The starting design is a 68-residue helical minibinder that lays its first and third helices against the protein component of ribonuclease P from Bacillales.

Target sequence: MKRTYRLRNRRDFASVFKYGKSTANRYFVLYVLNKREEGSVRIGISVSKKVAKRAVDRNRVKRLVKEVVRQWIGQLPDGVDLIIIARKAAVGLNYRQTEQQLVHVFKKARLDVRDSDAPKR

Starting design: EISDEELKKKIIEMYEEVVDLIEKGEAGREELIKFAKEFEEIAEKVENEELYDIAMVIADQAEEYLEQ

Predicted structure:
């Protein structure tokens, strides 16, 4: 079974915005859609031009978020589609700061993830 | 008086219409530019930060399609 899945389809984004529930902190907005079917978790990441005008800056934020999420993908429930939207405050965060804020917003959405104590087995 | 929930539904319905046109190959360049501008204008008027974020994501996706 694949461990990392990306949500990239525009129609799937529309479905998550339409049926999902949002939670936010200063740095990120998190949409969560619990699907009624079996399937692996899928995660979409969006950084708009209003957040970071240069593509290199947007791609850096996306890369940091991907790296953080990759560490906990196995802790996330199956059958869930997620969209992570970066806010302007997220630009310029390093890896640890990005992880801290993602852990915070995921916990706020009741998706507990562990940044330092991930299960070893 | 439109609630934030009703406005969100309206924004998403507009987005679904754009996605339908793109998937059918019926989305004209000028029409997509107009949609992107409409979503940006909506984002500028809303006070709800989450609706702002959604509208800007949608506007960027329309523009990304144009740039390929």
């Amino acid at each position: 079974m694949k461990r990392t899945y990306r949500l990239r389809n525009r129609r799937d984004f529309a479905s998550v915005f339409k049926y999902g529930k949002s939670t936010a902190n200063r740095y990120f907005v998190l949409y969560v859609l619990n699907k009624r079917e079996e399937g692996s978790v899928r995660i979409g990441i969006s950084v708009s031009k209003k957040v970071a005008k240069r593509a290199v800056d947007r791609n850096r934020v996306k890369r940091l978020v991907k790296e953080v999420v990759r560490q906990w993908i196995g802790q996330l429930p199956d059958g869930v589609d997620l969209i992570i939207i970066a806010r302007k405050a997220a630009v310029g965060l390093n890896y640890r700061q990005t992880e801290q804020q993602l852990v915070h917003v995921f916990k706020k959405a009741r998706l507990d993830v562990r940044d330092s104590d991930a299960p070893k087995r | 008086e439109i609630s934030d929930e009703e406005l969100k539904k309206k924004i998403i319905e507009m987005y679904e219409e754009v996605v339908d046109l793109i998937e059918k190959g019926e989305a004209g360049r000028e029409e997509l530019i107009k949609f992107a501008k409409e979503f940006e204008e909506i984002a500028e008027k809303v006070e709800n930060e989450e609706l702002y974020d959604i509208a800007m994501v949608i506007a960027d996706q329309a523009e990304e399609y144009l740039e390929q």

All structures and binding changes described here come from computation, and none has been checked by experiment.

The binder's Ile12, Ile54 and Val57 gather around target Phe17. In binder helix 1, Tyr15 lies against target Arg10, Phe13 and Ala14, while Glu16 pairs with target Lys18, and Asp20 and Glu23 with target Arg11. In binder helix 3, Glu49 and Asp53 form salt bridges to target Arg87, and Glu63 and Glu67 to target Lys49. Mutations always refer to the binder, and each design is built on and compared with the best so far, called the working design.

The p.Glu16Ile/Asp20Ser/Val57Tyr variant is predicted to bind far more weakly than the starting design. It removes the acids facing target Lys18 and Arg11 and puts a large ring where valine fitted against target Phe17, Ser46 and Ile85. Lost charge pairing and crowding are both plausible causes, but the model cannot place this variant reliably. The mutations are dropped.

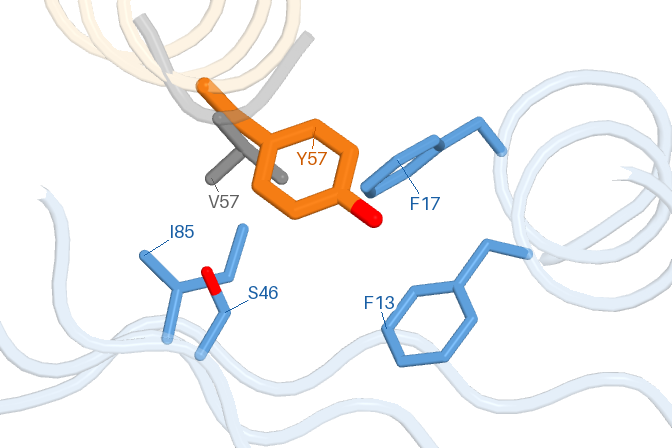
Position 57 in p.Val57Tyr, with the old side chain gray, the new one orange, and target Phe13, Phe17, Ser46 and Ile85 blue. These views use one predicted model apiece and draw its polar contacts as dashes; some don't hold up in repeat predictions, and the text doesn't count them.

For p.Tyr15Phe/Glu23Leu/Glu50Thr against the starting design, the predicted advantage goes to the starting design. Binder Tyr15 had a hydrogen bond to the backbone of target Arg10, Glu23 paired with target Arg11, and Glu50 grazed target Ser22. The replacements can make neither that hydrogen bond nor that salt bridge, but with the variant's placement uncertain, no single mutation can be blamed.

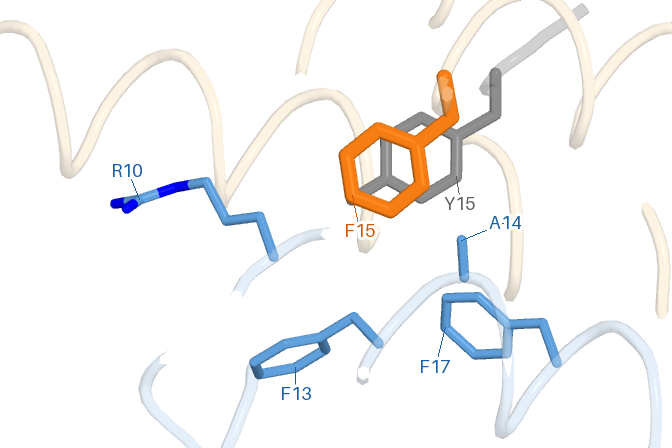
p.Tyr15Phe beside target Arg10, Phe13, Ala14 and Phe17.

At first pass, p.Glu23Pro/Glu50Arg seems to hurt predicted binding. Proline gives up the salt bridge to target Arg11 and may disturb helix 1, while arginine brings positive charge toward an already basic surface. These remain chemical guesses, since no dependable complex emerges.

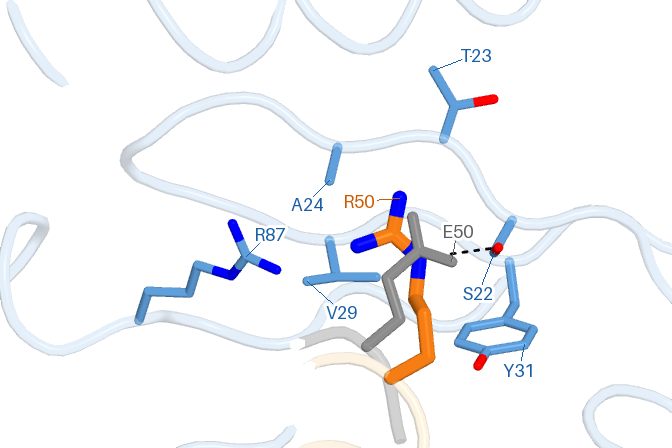
p.Glu50Arg with target Ser22, Val29, Tyr31 and Arg87.

The p.Ile12Phe/Glu63Arg variant is expected to bind more weakly than the starting design. A bulkier ring replaces the isoleucine resting on target Phe17 and Lys18, and the acid paired with target Lys49 becomes a base. Either could be costly, and the modelled position is too uncertain to say which. The starting design remains the working design.

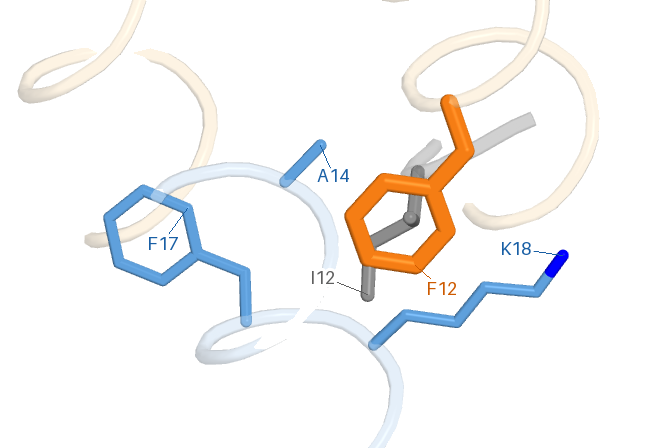
p.Ile12Phe next to target Ala14, Phe17 and Lys18.

Between p.Asp53Trp/Ile54Leu/Glu67Gln and the working design, the prediction is about a tie. Binder Trp53 trades a salt bridge for packing against target Val29, Val51 and Arg87. Leu54 keeps target Phe17 but loses Tyr31, Gln67 lets go of target Lys49, and binder Lys8 loses its hydrogen bond to the Phe17 backbone. The tryptophan's broad surface may offset these losses. Nothing is carried forward.

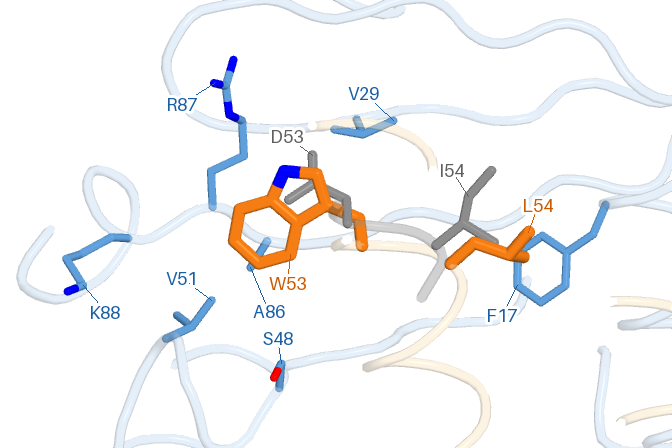
p.Asp53Trp/Ile54Leu among target Phe17, Val29, Val51 and Arg87.

A quick look at p.Glu49Gln/Tyr65Lys suggests that it helps predicted binding. Binder Gln49 lies against target Arg87 in place of the former salt bridge. Lys65 only brushes target Arg10, where tyrosine had packed, and binder Gln61 now meets that arginine. The contacts do not readily explain the gain, though they suggest that Arg87 can do without this acid. Both mutations enter the working design.

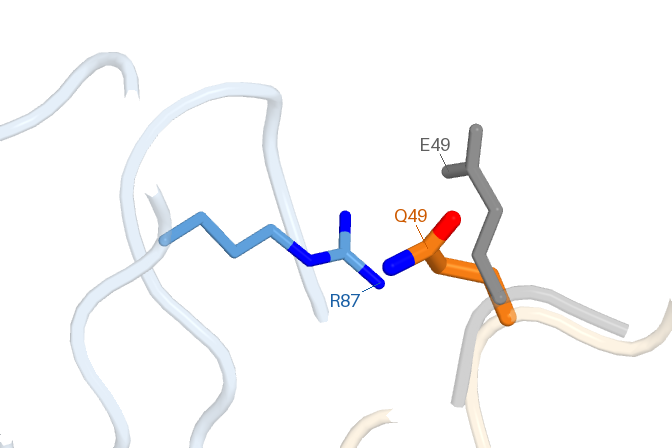
p.Glu49Gln and target Arg87.

The p.Glu44Asp/Asp53Glu variant should, by prediction, bind on par with the working design. Both acids change length yet keep their salt bridges, position 44 in helix 2 with target Lys50 and position 53 with target Arg87. Binder Tyr52 gains contact with Lys50, while Gln49 parts from Arg87 and Glu67 from target Lys49. Flexible basic partners can probably accommodate either acid. The pair is not kept.

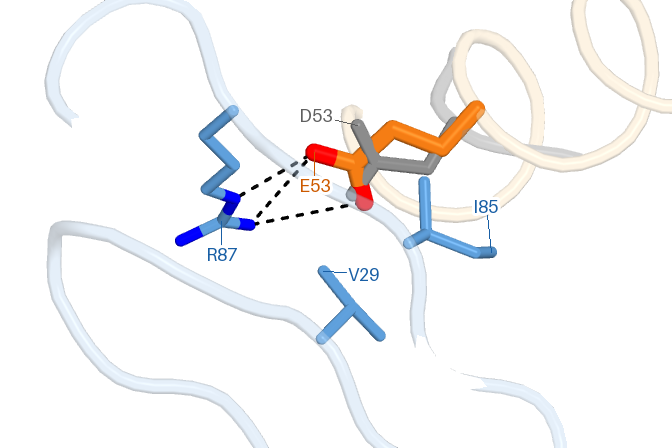
p.Asp53Glu with target Val29, Ile85 and Arg87.

Set p.Val57Leu against the working design, and predicted binding favors the working design. In the current complex, valine contacts target Phe13, Phe17, Ser46 and Ile85, whereas leucine keeps the others but loses Phe13. Because this mutation stands alone, the cost belongs to position 57. The site appears to suit a compact, branched side chain, so valine stays.

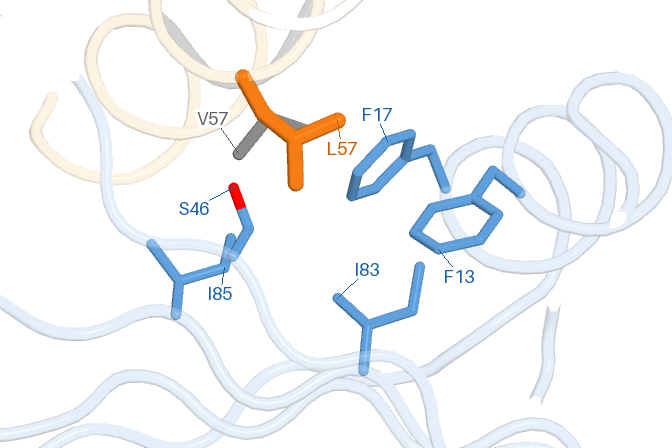
p.Val57Leu amid target Phe13, Phe17, Ser46 and Ile85.

On a first reading, p.Ala62Ile seems to improve modelled binding. Neither residue makes lasting contact with the target, and binder Tyr15 even loses its hydrogen bond to the Arg10 backbone and its contact with target Phe13. The interface does not account for the gain. Isoleucine may instead improve packing within the binder, and it joins the working design.

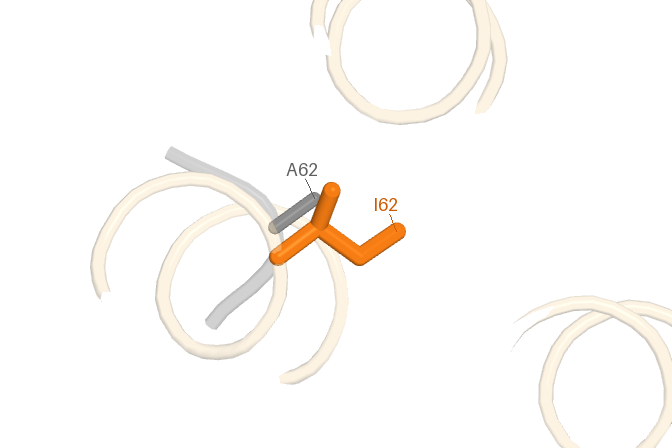
p.Ala62Ile, with no target residue near enough to be drawn.

The p.Glu23Arg variant is predicted to bind far more weakly than the working design. Its salt bridge with target Arg11 gives way to positive charges at close range, and binder Gln61 loses contact with target Arg10. Lost attraction compounded by repulsion is the likely cause, which fits the earlier setbacks in designs lacking this acid. Glu23 stays.

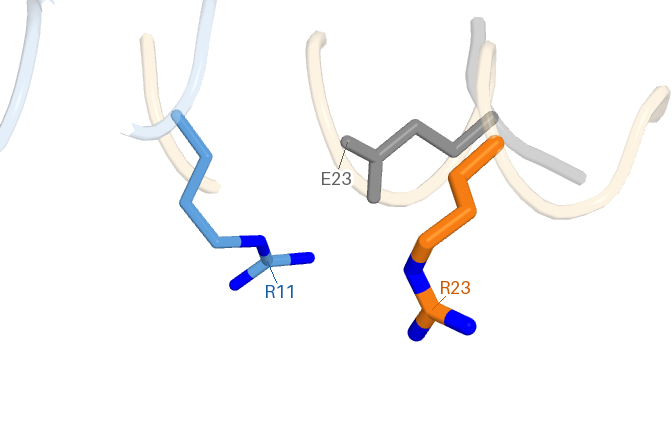
p.Glu23Arg facing target Arg11.

In the computed comparison of p.Ile22Thr/Gln49Met with the working design, the working design comes out ahead. Binder Ile22 lightly touched target Arg10, and the smaller, polar threonine makes no lasting contact. Met49 only skims target Arg87, against which glutamine had rested. Both contacts thin out, so the cost cannot be assigned to either, and neither mutation is kept.

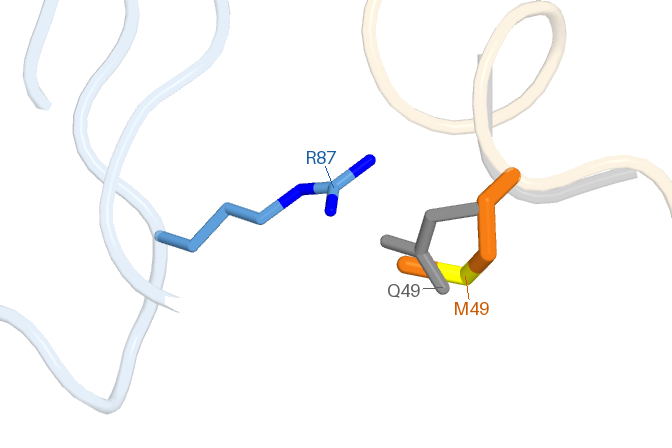
p.Gln49Met alongside target Arg87.

A quick pass on p.Tyr15Phe/Gln61Leu points to stronger predicted binding. Binder Phe15 lies against target Arg10 and Ala14 just as tyrosine did, and the hydroxyl it lacks had already lost its hydrogen bond. Leu61 gives up packing with Arg10 but keeps its backbone hydrogen bond to that residue and its contact with target Phe13. Less polar side chains plausibly suit this partly aromatic patch, although their separate contributions are unknown. Both are carried forward.

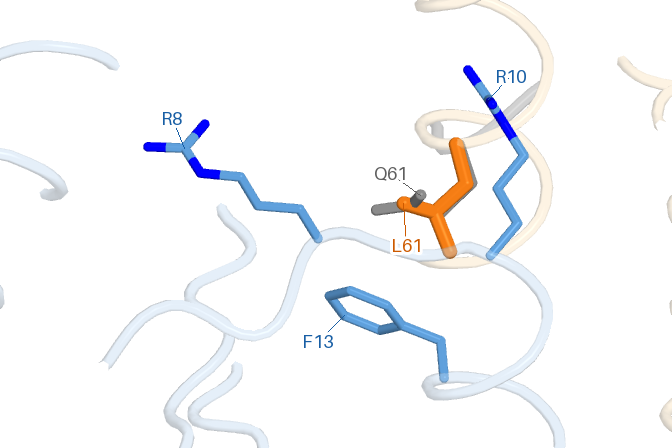
p.Gln61Leu near target Arg8, Arg10 and Phe13.

The p.Glu16Asp/Glu50Gly/Glu64Arg variant is expected to bind much more weakly than the working design. The shorter Asp16 loses the salt bridge to target Lys18. Binder Glu50 by now packs against target Tyr31 and hydrogen-bonds to it, which glycine cannot match. Arg64, replacing an acid that grazed target Arg10 and Lys62, finds a hydrogen bond to the backbone of target Ile45 but brings like charge close to Lys62. Binder Asp60 also shifts from target Ser48 to Ser46. Any of the mutations could contribute, and all are dropped.

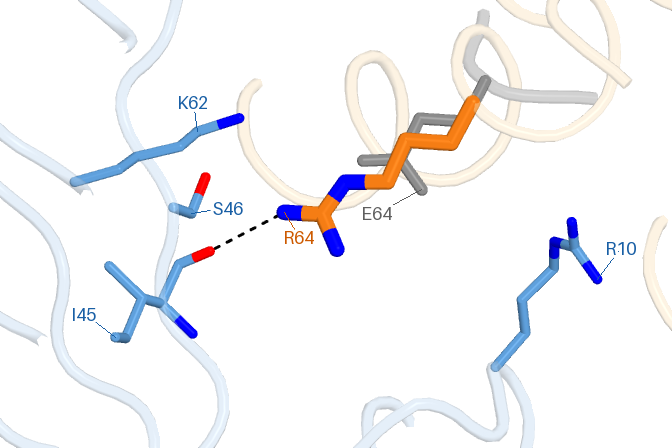
p.Glu64Arg with target Arg10, Ile45, Ser46 and Lys62.

For p.Phe15Val versus the working design, the prediction favors the working design by a wide margin. Valine still touches target Ala14 but no longer reaches Arg10, and binder Ile54 loses target Tyr31. New contacts from binder Glu23, Ile58 and Leu61 do not compensate. Position 15 seems to need the breadth of a ring, which tyrosine and phenylalanine both supply, so Phe15 stays.

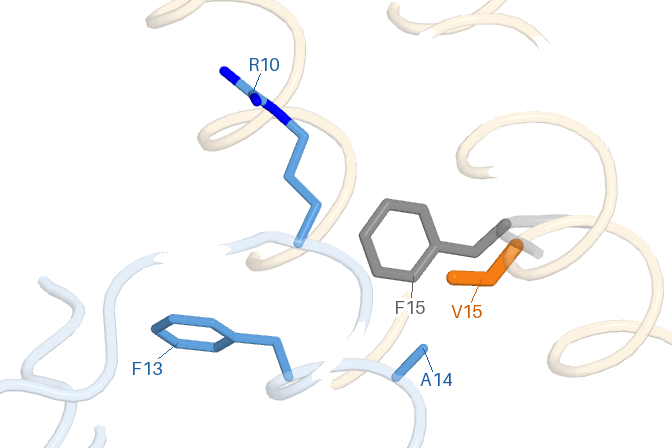
p.Phe15Val beside target Arg10, Phe13 and Ala14.

At first glance, p.Leu51Asn/Asp53Glu/Met56Leu seems to help computed binding. Position 51 has no lasting target contact before or after, Glu53 preserves the salt bridge to target Arg87, and Leu56 rests against target Ser48 and Lys50 as methionine did. Unchanged partners leave the gain unexplained. Glu53 appeared earlier in a tie, though with a different companion, so the credit stays with the group. All three enter the working design.

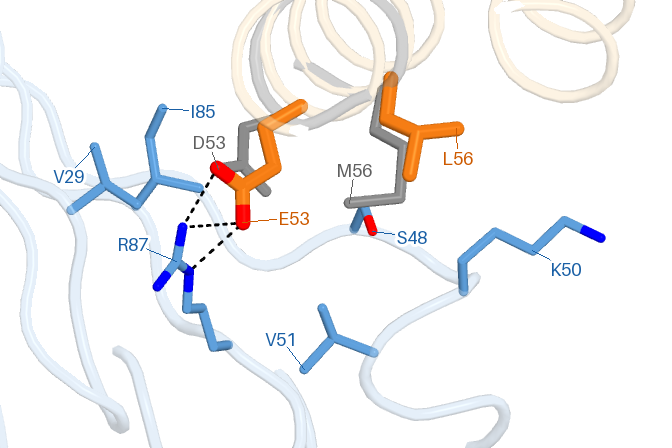
p.Asp53Glu/Met56Leu with target Ser48, Lys50, Ile85 and Arg87.

The p.Glu44Arg/Glu64Ile variant is modelled as a weaker binder than the working design. Binder Glu44 had only a glancing contact with target Lys50, and arginine has none that lasts. Ile64 still grazes target Arg10 but leaves Lys62, while binder Ile22 settles against Arg10. Even loosely engaged acids may help through longer-range attraction to a basic surface. Both glutamates are retained.

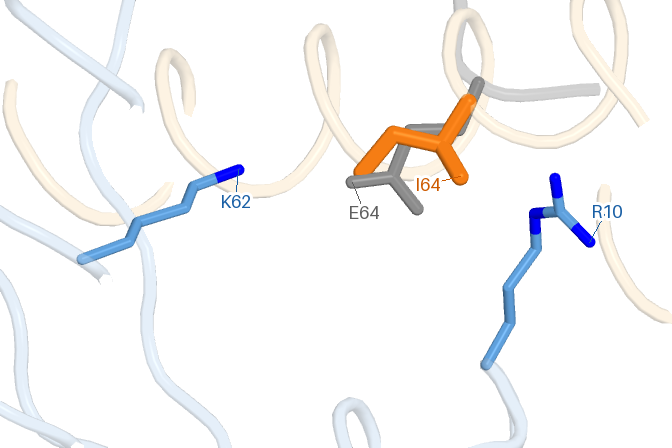
p.Glu64Ile with target Arg10 and Lys62.

Weighing p.Ile12Phe/Glu23Met/Glu67Arg against the working design gives a large predicted advantage to the working design. Binder Phe12 keeps the contacts with target Phe17 and Lys18, and position 67 stays clear of the target. Met23 touches target Arg11 but cannot pair with its charge. Binder Phe15 also moves from target Arg10 to Phe13, and Glu50 gains a hydrogen bond to target Ser22. The lost salt bridge is a natural suspect, though Phe12 has also featured in a setback before. The mutations are dropped.

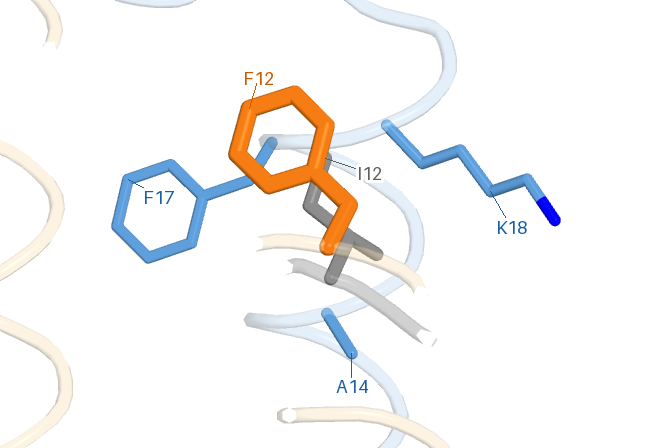
p.Ile12Phe against target Ala14, Phe17 and Lys18.

A quick check of p.Ile54Leu/Leu61Glu suggests that it badly hurts predicted binding. Leu54 again keeps target Phe17 and loses Tyr31, and binder Glu50 loses its packing against Tyr31 too. Glu61 retains the backbone hydrogen bond to target Arg10 but sets a charge against Phe13. Added contacts from binder Phe15 and Ile22 do not rescue the design. Since Leu54 was earlier part of a tie, the cost of shielding an acid from water is a plausible explanation, though it is not tested alone. Neither mutation is kept.

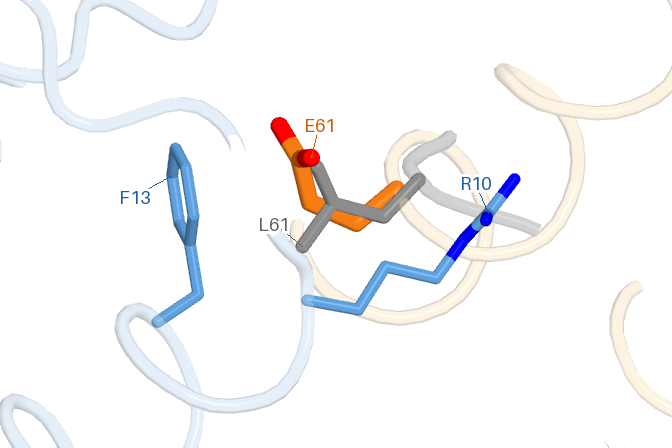
p.Leu61Glu next to target Arg10 and Phe13.

The best design overall is therefore p.Tyr15Phe/Glu49Gln/Leu51Asn/Asp53Glu/Met56Leu/Gln61Leu/Ala62Ile/Tyr65Lys. It is predicted to bind far better than the starting design, and its interface is modelled with confidence.

Final design: EISDEELKKKIIEMFEEVVDLIEKGEAGREELIKFAKEFEEIAEKVENQENYEIALVIADLIEEKLEQ

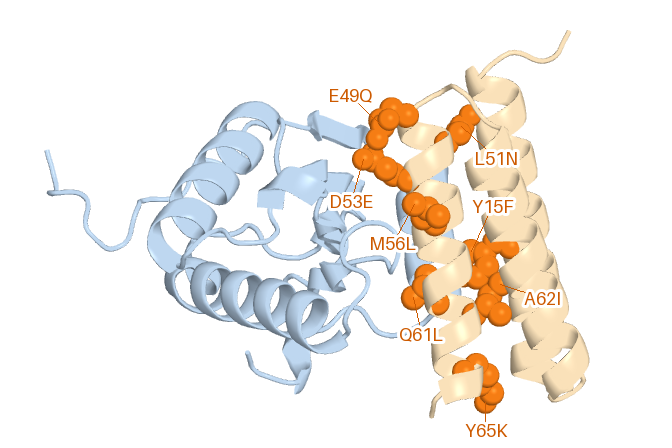
The whole final complex, with the target pale blue, the binder pale orange, and side chains that differ from the start as orange spheres.

For this target, the predictions favor a closely fitted hydrophobic center bordered by acids. At the center, they favor a ring at binder position 15 over target Arg10 and Ala14, and a compact valine at 57 against target Phe17, Ser46 and Ile85. Ile12 and Ile54 flank Phe17, with Ile54 also reaching Tyr31, while Leu61 covers target Phe13 and Leu56 lies along target Ser48 and Lys50. The support for these last four comes only from combined mutations.

Around that center, the best-supported acid is binder Glu23, opposite target Arg11. The favored design also pairs Asp20 with Arg11, Glu16 with Lys18, Glu53 with Arg87 and Glu63 with Lys49, and uses Glu50 to hydrogen-bond to target Tyr31. Positions 49 and 67 appear able to go without their salt bridges, and isoleucine is favored at 62 despite making no lasting target contact.

The predictions argue against shrinking the ring at 15, enlarging the side chain at 57 and, less directly, placing an acid at 61. They also disfavor turning the binder's acids into arginines, most clearly at position 23, where the new charge faces target Arg11.